The target is the Gag protein of Ceratopteris richardii.

Target sequence: MANTDGMSQIMSDKMEKTNPHAWRLRMTNFLMGKGYWKYIEGENENAPQLPERNQTTNELRAYEEWNQGAQKVMYWLFVSIQDSMIRHIQDAETPKEAWNSMKLQLKNELHTLEKKGMSTSD

Starting minibinder: QPLTPSERMEAAVEVFFEDQENYTAAELSELIAGFDDRHKRILRILVRKALRKSRNTKAAAAMLAVLDQ

This is the structural model for those sequences.
Amino acid sequence: MANTDGMSQIMSDKMEKTNPHAWRLRMTNFLMGKGYWKYIEGENENAPQLPERNQTTNELRAYEEWNQGAQKVMYWLFVSIQDSMIRHIQDAETPKEAWNSMKLQLKNELHTLEKKGMSTSD
Amino acid sequence: QPLTPSERMEAAVEVFFEDQENYTAAELSELIAGFDDRHKRILRILVRKALRKSRNTKAAAAMLAVLDQ
């Protein structure tokens, strides 16, 4: 593997010990540039309604189209964070839920470190 | 000119989630061949979630088969 993997990990570590504002800004700009910010804040925040049983063909198609974009957003969110953070958001139903859980988890981890008399890790 | 690794990754993610039925399993496997284990694990998490929820199970099964080669 190239040095790119090491650089990616360095960026991820910075985001985890971070400055949630830096991660939030970088990801916001990335998703806006790709046209996917609407999954975090906008018309695609919620999945189209899909009953758990007796779905119509049209309901399933609408959900599948939404979900294709949502899965790409979830992918980019997962690659931007440390592996330990993934388990906290992998069951989120929407990218917006994952996004908000990420911000909360980072805040809680920073608070926990400060309570124990620790600073952010290197 | 060949795509850079980053361009290949971005294109592969687009195909994997939106256009996989237009590609053979061998072509899909080639598209993700440059992904490291971490990125493949992330793809598996997302695909298994779709399969577990019984939504679009045919596509999810096909993608998982490529990932599990």

All structures and binding effects described here were computed with a model rather than measured.

## Round 1

The binder changes Glu10Leu/Leu43Glu/Arg55Gln lowered predicted affinity sharply against the starting design, which remained the reference. Glu10, in helix 1, had formed a salt bridge with the target's Lys34. Leu43, in helix 3, had rested on target Tyr75, and the loop residue Arg55 on Leu50 and Tyr63. The variant could not be placed reliably. Losing a charge pair while pushing a carboxylate against an aromatic ring could explain that, though the effects were not separated.

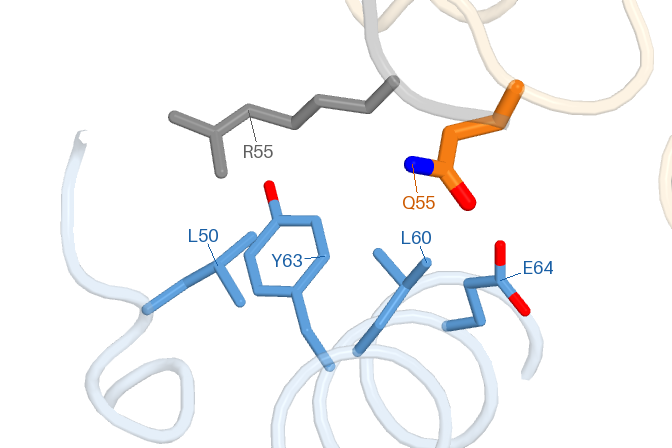
Arg55Gln near target Leu50, Leu60, Tyr63 and Glu64, with the old side chain gray, the new one orange and the target blue. The close-ups each come from a single predicted structure, whose polar contacts are dashed; the description keeps to bonds found in a majority of the models.

## Round 2

Val13Leu/Phe35Asn/Ala50Val ranked far lower and was discarded. In helix 1, Leu13 lay against the target's Tyr75, as valine had. The loop residue Phe35 had only grazed that tyrosine, and asparagine made no lasting contact. Position 50, in helix 3, stayed marginal. Elsewhere, the binder's Leu46 lost its packing on target Met74, but these modest shifts did not clearly account for so large a drop.

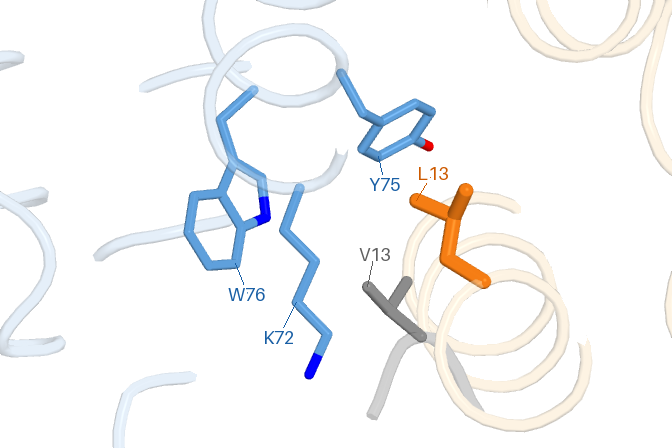
Val13Leu beside target Lys72, Tyr75 and Trp76.

## Round 3

With Asp36Glu/Ile42Glu/Ile45Asp/Ala50Phe, predicted affinity fell steeply, and the reference stood. No dependable pose emerged. The binder's Ile42 had nestled among target Tyr75, Phe78, Val79 and Ile86, with Ile45 at the edge of that patch. Charges are costly to bury, so the two new acids in helix 3 were the likeliest culprits. Ala50 and the loop residue Asp36 had made little or no contact.

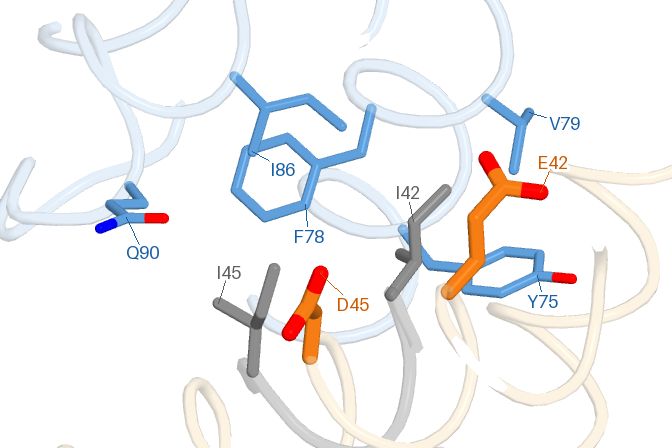
Ile42Glu/Ile45Asp laid onto the earlier pose, with target Tyr75, Phe78, Val79, Ile86 and Gln90.

## Round 4

Val13Ser/Arg41Trp/Lys53Thr/Arg55Pro ranked higher and became the reference. In helix 3, Arg41 had formed a salt bridge with the target's Asp83, whereas tryptophan spread its broad ring over Asp83, Ile86 and Arg87. Thr53 gave up lysine's salt bridge to target Glu93 for a hydrogen bond to Asn67 and a backbone hydrogen bond with Tyr63.

In the loop, Pro55 settled against target Leu60, Tyr63 and Glu64, while Ser13 kept the contact with Tyr75. Close packing may have been worth more than exposed charge pairs, but this round could not divide the credit.

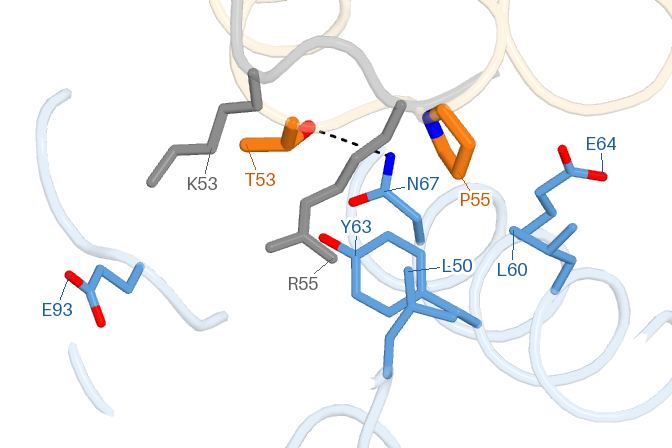
Arg55Pro/Lys53Thr with target Leu50, Leu60, Tyr63, Glu64, Asn67 and Glu93.

## Round 5

Phe17Ile/Glu18Phe/Arg38Lys/Leu46Met left predicted affinity essentially unchanged and was not kept. In helix 1, Ile17 lost phenylalanine's contacts with target Gln71, Lys72 and Tyr75. Next door, Phe18 covered Gln68, Gln71 and Lys72 in place of a salt bridge to Lys72, so one ring may have compensated for the other. In helix 3, Lys38 preserved the salt bridge to target Asp83, and Met46 still lay on Tyr75 and Phe78, as expected of conservative changes.

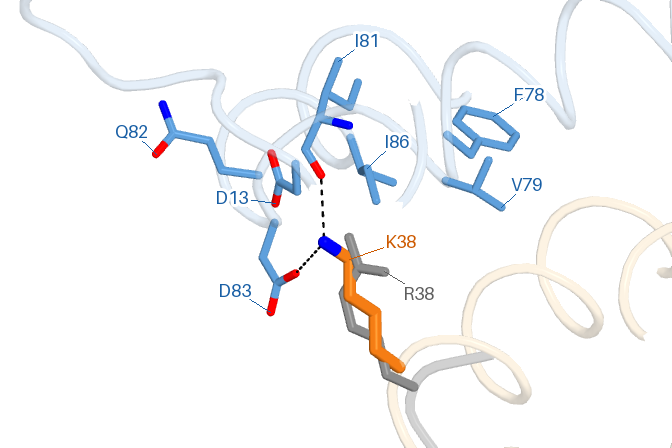
Arg38Lys among target Asp13, Phe78, Val79, Ile81, Gln82, Asp83 and Ile86.

## Round 6

The predicted effect of Val15Pro was negative, and valine stayed. Neither residue made steady contact with the target, so the contacts offered no explanation. Proline lacks the backbone hydrogen that a helix relies on, and it probably disturbed helix 1 between the binder's interface residues Ser13 and Phe17.

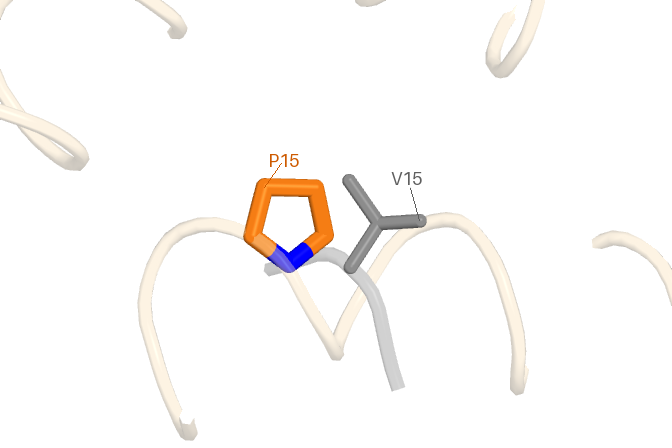
Val15Pro, with no target residue close enough to be drawn.

## Round 7

Pro5Gln/Met9Phe/Ala12Ile, all in helix 1, ranked about level with the reference, which was retained. Met9 had reached the target's Met7, Met11 and Val79, while phenylalanine lay on Tyr75 instead. Gln5 gained a backbone hydrogen bond with that tyrosine, and Ile12 lost alanine's faint contact with it. The salt bridge from binder Glu10 to target Lys34 also disappeared. Gains and losses seemed to cancel.

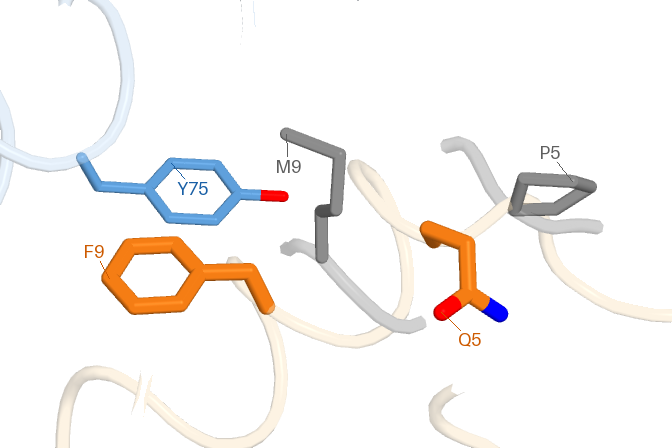
Met9Phe/Pro5Gln near target Tyr75, with the old binder laid onto the new pose.

## Round 8

Predicted affinity decreased greatly with Ser6Ala/Glu10Gly/Leu46Arg, so the reference held. The model found no convincing placement. Leu46, in helix 3, had sat against the target's Met74, Tyr75 and Phe78, a greasy site that had accepted methionine but would presumably resist a charge. In helix 1, Ser6 had touched target Met7, and glycine at position 10 both removed the partner of target Lys34 and may have loosened the helix.

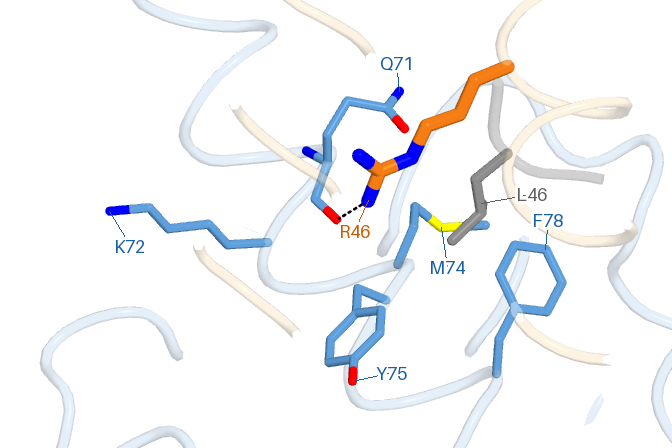
Leu46Arg with target Gln71, Lys72, Met74, Tyr75 and Phe78.

## Round 9

Leu43Tyr, on its own, ranked far lower and was rejected. This helix 3 position still met the target's Tyr75, while binder Met9 lost contact with target Val79. That small difference hardly explained the result. Perhaps the larger, more polar ring fitted poorly where the binder's helices came together around Tyr75.

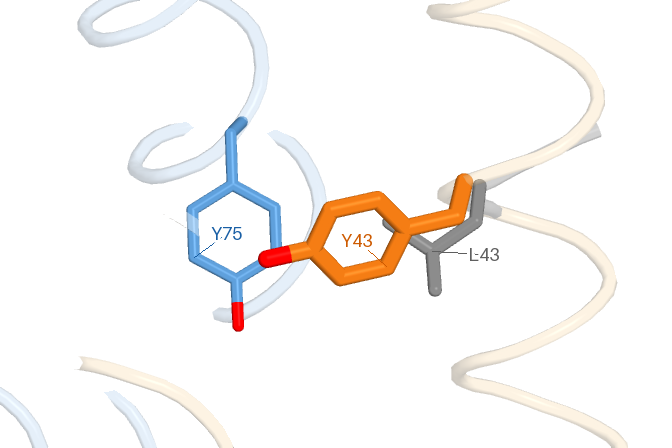
Leu43Tyr next to target Tyr75.

## Round 10

Ser6Asn/Phe17Trp/Ile45Val had a strongly negative predicted effect and was not carried forward. In helix 1, Trp17 kept target Gln71 and picked up Gln68, but lost Lys72 and Tyr75. Asn6 moved from target Met7 to Ser8 and Met11. In helix 3, Val45 still touched target Phe78, with a shorter side chain. The bulkier ring may have unsettled helix 1, although none of the changes was tested alone.

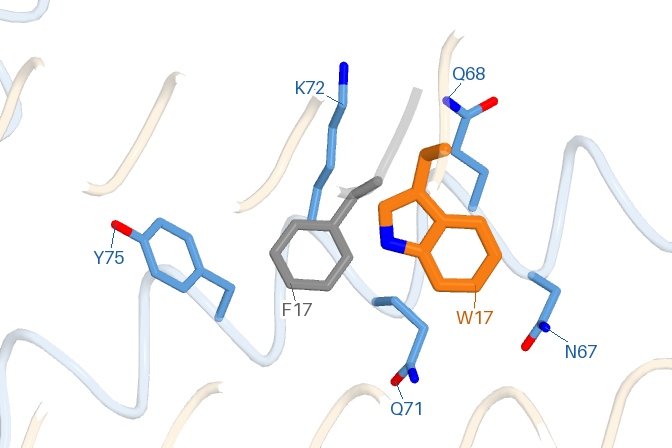
Phe17Trp with target Asn67, Gln68, Gln71, Lys72 and Tyr75.

## Round 11

Predicted affinity fell with the reversion Trp41Arg, and tryptophan was kept. Arginine restored the salt bridge from helix 3 to the target's Asp83, but gave up the packing across Asp83, Ile86 and Arg87. This isolated one change from round 4 and suggested that the site preferred a broad ring to another positive charge, particularly as binder Arg38 already paired with Asp83.

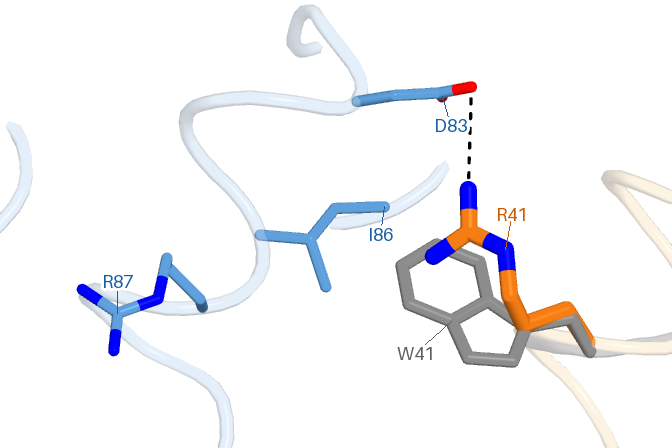
Trp41Arg beside target Asp83, Ile86 and Arg87.

## Round 12

Met9Leu/Ser13Lys/Phe17Val/Ala50Leu sent predicted affinity far down, leaving the reference in place. The variant had no reliable pose. In helix 1, Met9 had touched target Met7, Met11 and Val79, and both Ser13 and Phe17 had bordered Tyr75. A long, charged lysine may have crowded that tyrosine just as valine removed a neighboring ring. Ala50, in helix 3, had only brushed target Gln71, so its part was unclear.

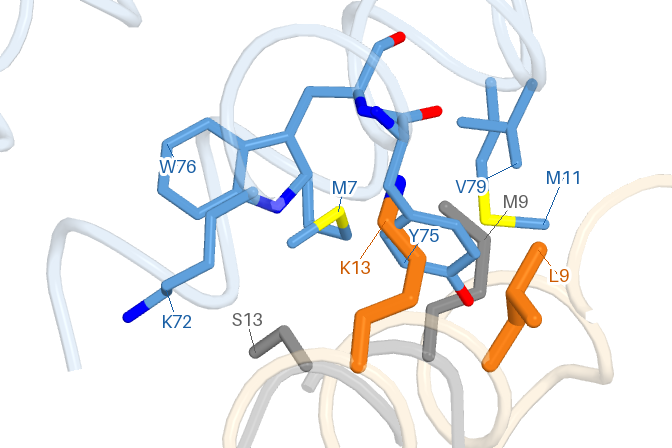
Met9Leu/Ser13Lys laid onto the earlier pose, with target Met7, Met11, Lys72, Tyr75, Trp76 and Val79.

## Round 13

With Ser6Glu/Lys49Arg/Ala50Gln, predicted affinity rose, and this design became the reference. In helix 3, Lys49 had hydrogen-bonded to the backbone of the target's Gln90 and Ala92. Arginine bonded to both Gln71 and the backbone of Glu93, a span that suits its wide guanidinium group. Gln50 stayed peripheral, and Glu6, in helix 1, touched target Asp5 as well as Met7. Binder Ser54 also gained a hydrogen bond to target Glu64. The arginine was a plausible contributor, but was not isolated.

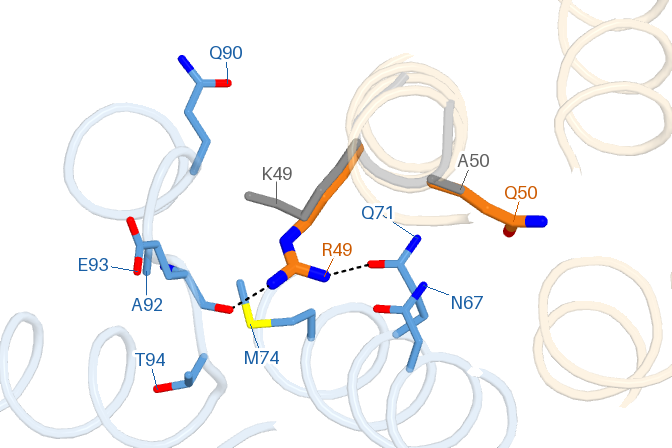
Lys49Arg/Ala50Gln with target Asn67, Gln71, Met74, Gln90, Ala92, Glu93 and Thr94.

## Round 14

Glu18Gln/Trp41Gln/Ile42Asn ranked far below the reference and was set aside. No trustworthy complex was predicted. Gln18, in helix 1, removed the charge that had paired with target Lys72. In helix 3, small polar amides replaced both the tryptophan and the isoleucine that had covered target Phe78, Val79 and Ile86. As in round 3, stripping hydrophobic cover from this patch was the probable cause.

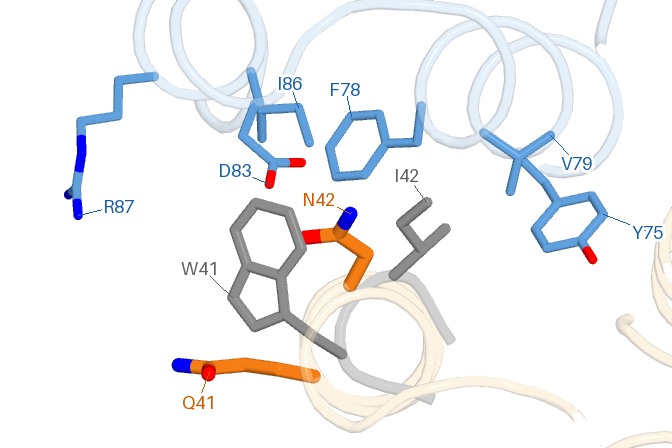
Ile42Asn/Trp41Gln with target Tyr75, Phe78, Val79, Asp83, Ile86 and Arg87.

## Round 15

Predicted affinity decreased with Glu6Arg/Glu18Arg/Arg38His/Arg49Tyr, and the reference was unchanged. In helix 1, Arg6 gained a salt bridge to the target's Asp5, but Arg18 lost the one to Lys72. In helix 3, His38 offered target Asp83 a hydrogen bond in place of a salt bridge. Tyr49 lay along target Gln71, Met74 and Glu93 without arginine's hydrogen bond to Gln71. Binder Leu43 also lost contact with target Tyr75. Together, the losses apparently outweighed the new contacts.

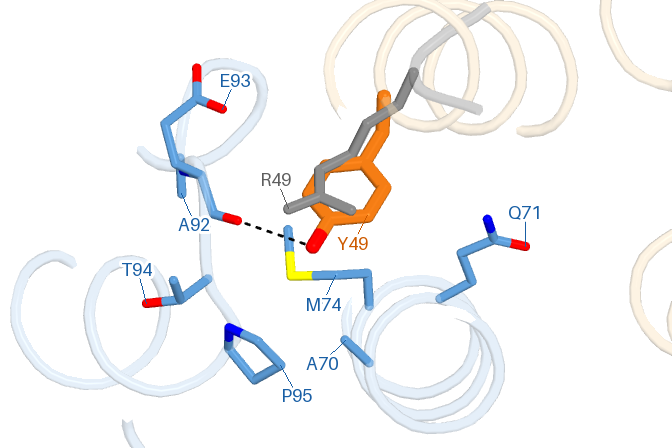
Arg49Tyr with target Ala70, Gln71, Met74, Ala92, Glu93, Thr94 and Pro95.

## Round 16

Met9Val increased predicted affinity and became the reference. Valine, in helix 1, kept methionine's contacts with the target's Met7, Met11 and Val79, and added Tyr75. The binder's Ala12 and Ile42 also came to rest on that tyrosine. The compact side chain may have let both helices close more snugly around it.

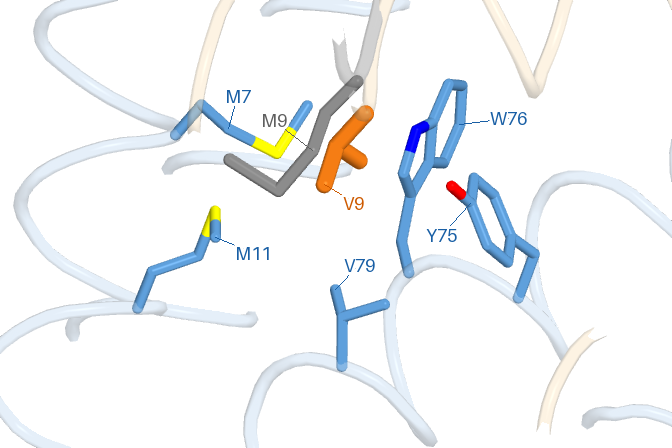
Met9Val among target Met7, Met11, Tyr75, Trp76 and Val79.

## What this target wants

The best design carried the changes from rounds 4, 13 and 16. It ranked far higher than the start, and its interface was predicted with confidence.

Final sequence: QPLTPEERVEAASEVFFEDQENYTAAELSELIAGFDDRHKWILRILVRRQLRTSPNTKAAAAMLAVLDQ

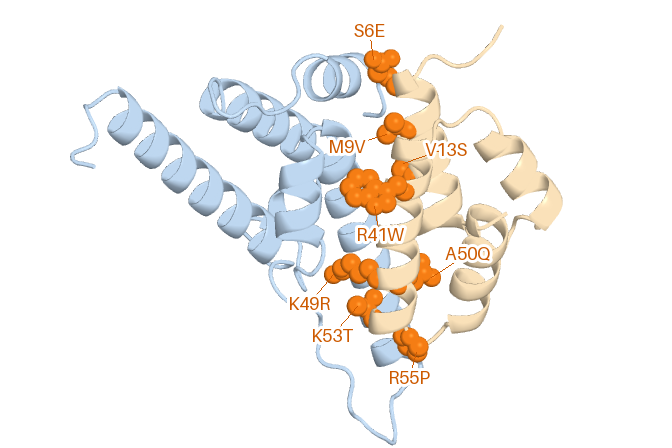
The final complex, with the target pale blue, the binder pale orange and the side chains that differ from the start as orange spheres.

The predictions favored a hydrophobic center, with the binder's Ile42, Leu43, Ile45 and Leu46 covering the target's Tyr75, Phe78 and their neighbors. Helix 1 completed it with compact residues at positions 9 and 13, alongside Phe17. Single changes gave the firmest evidence, for valine over methionine at 9, tryptophan over arginine at 41 and leucine over tyrosine at 43.

Around the rim, the favored design paired binder Glu10 with target Lys34, Glu18 with Lys72 and Arg38 with Asp83, though the first two pairs were each lost in a variant that held its rank. Binder Arg49 and Thr53 supplied hydrogen bonds, and Pro55 packed on target Leu60 and Tyr63. The support for these came only from combined changes.

The predictions argued against proline in the middle of helix 1 and against tyrosine at 43. Less directly, they disfavored charged or polar side chains at 42, 43, 45 and 46, and larger ones at 13.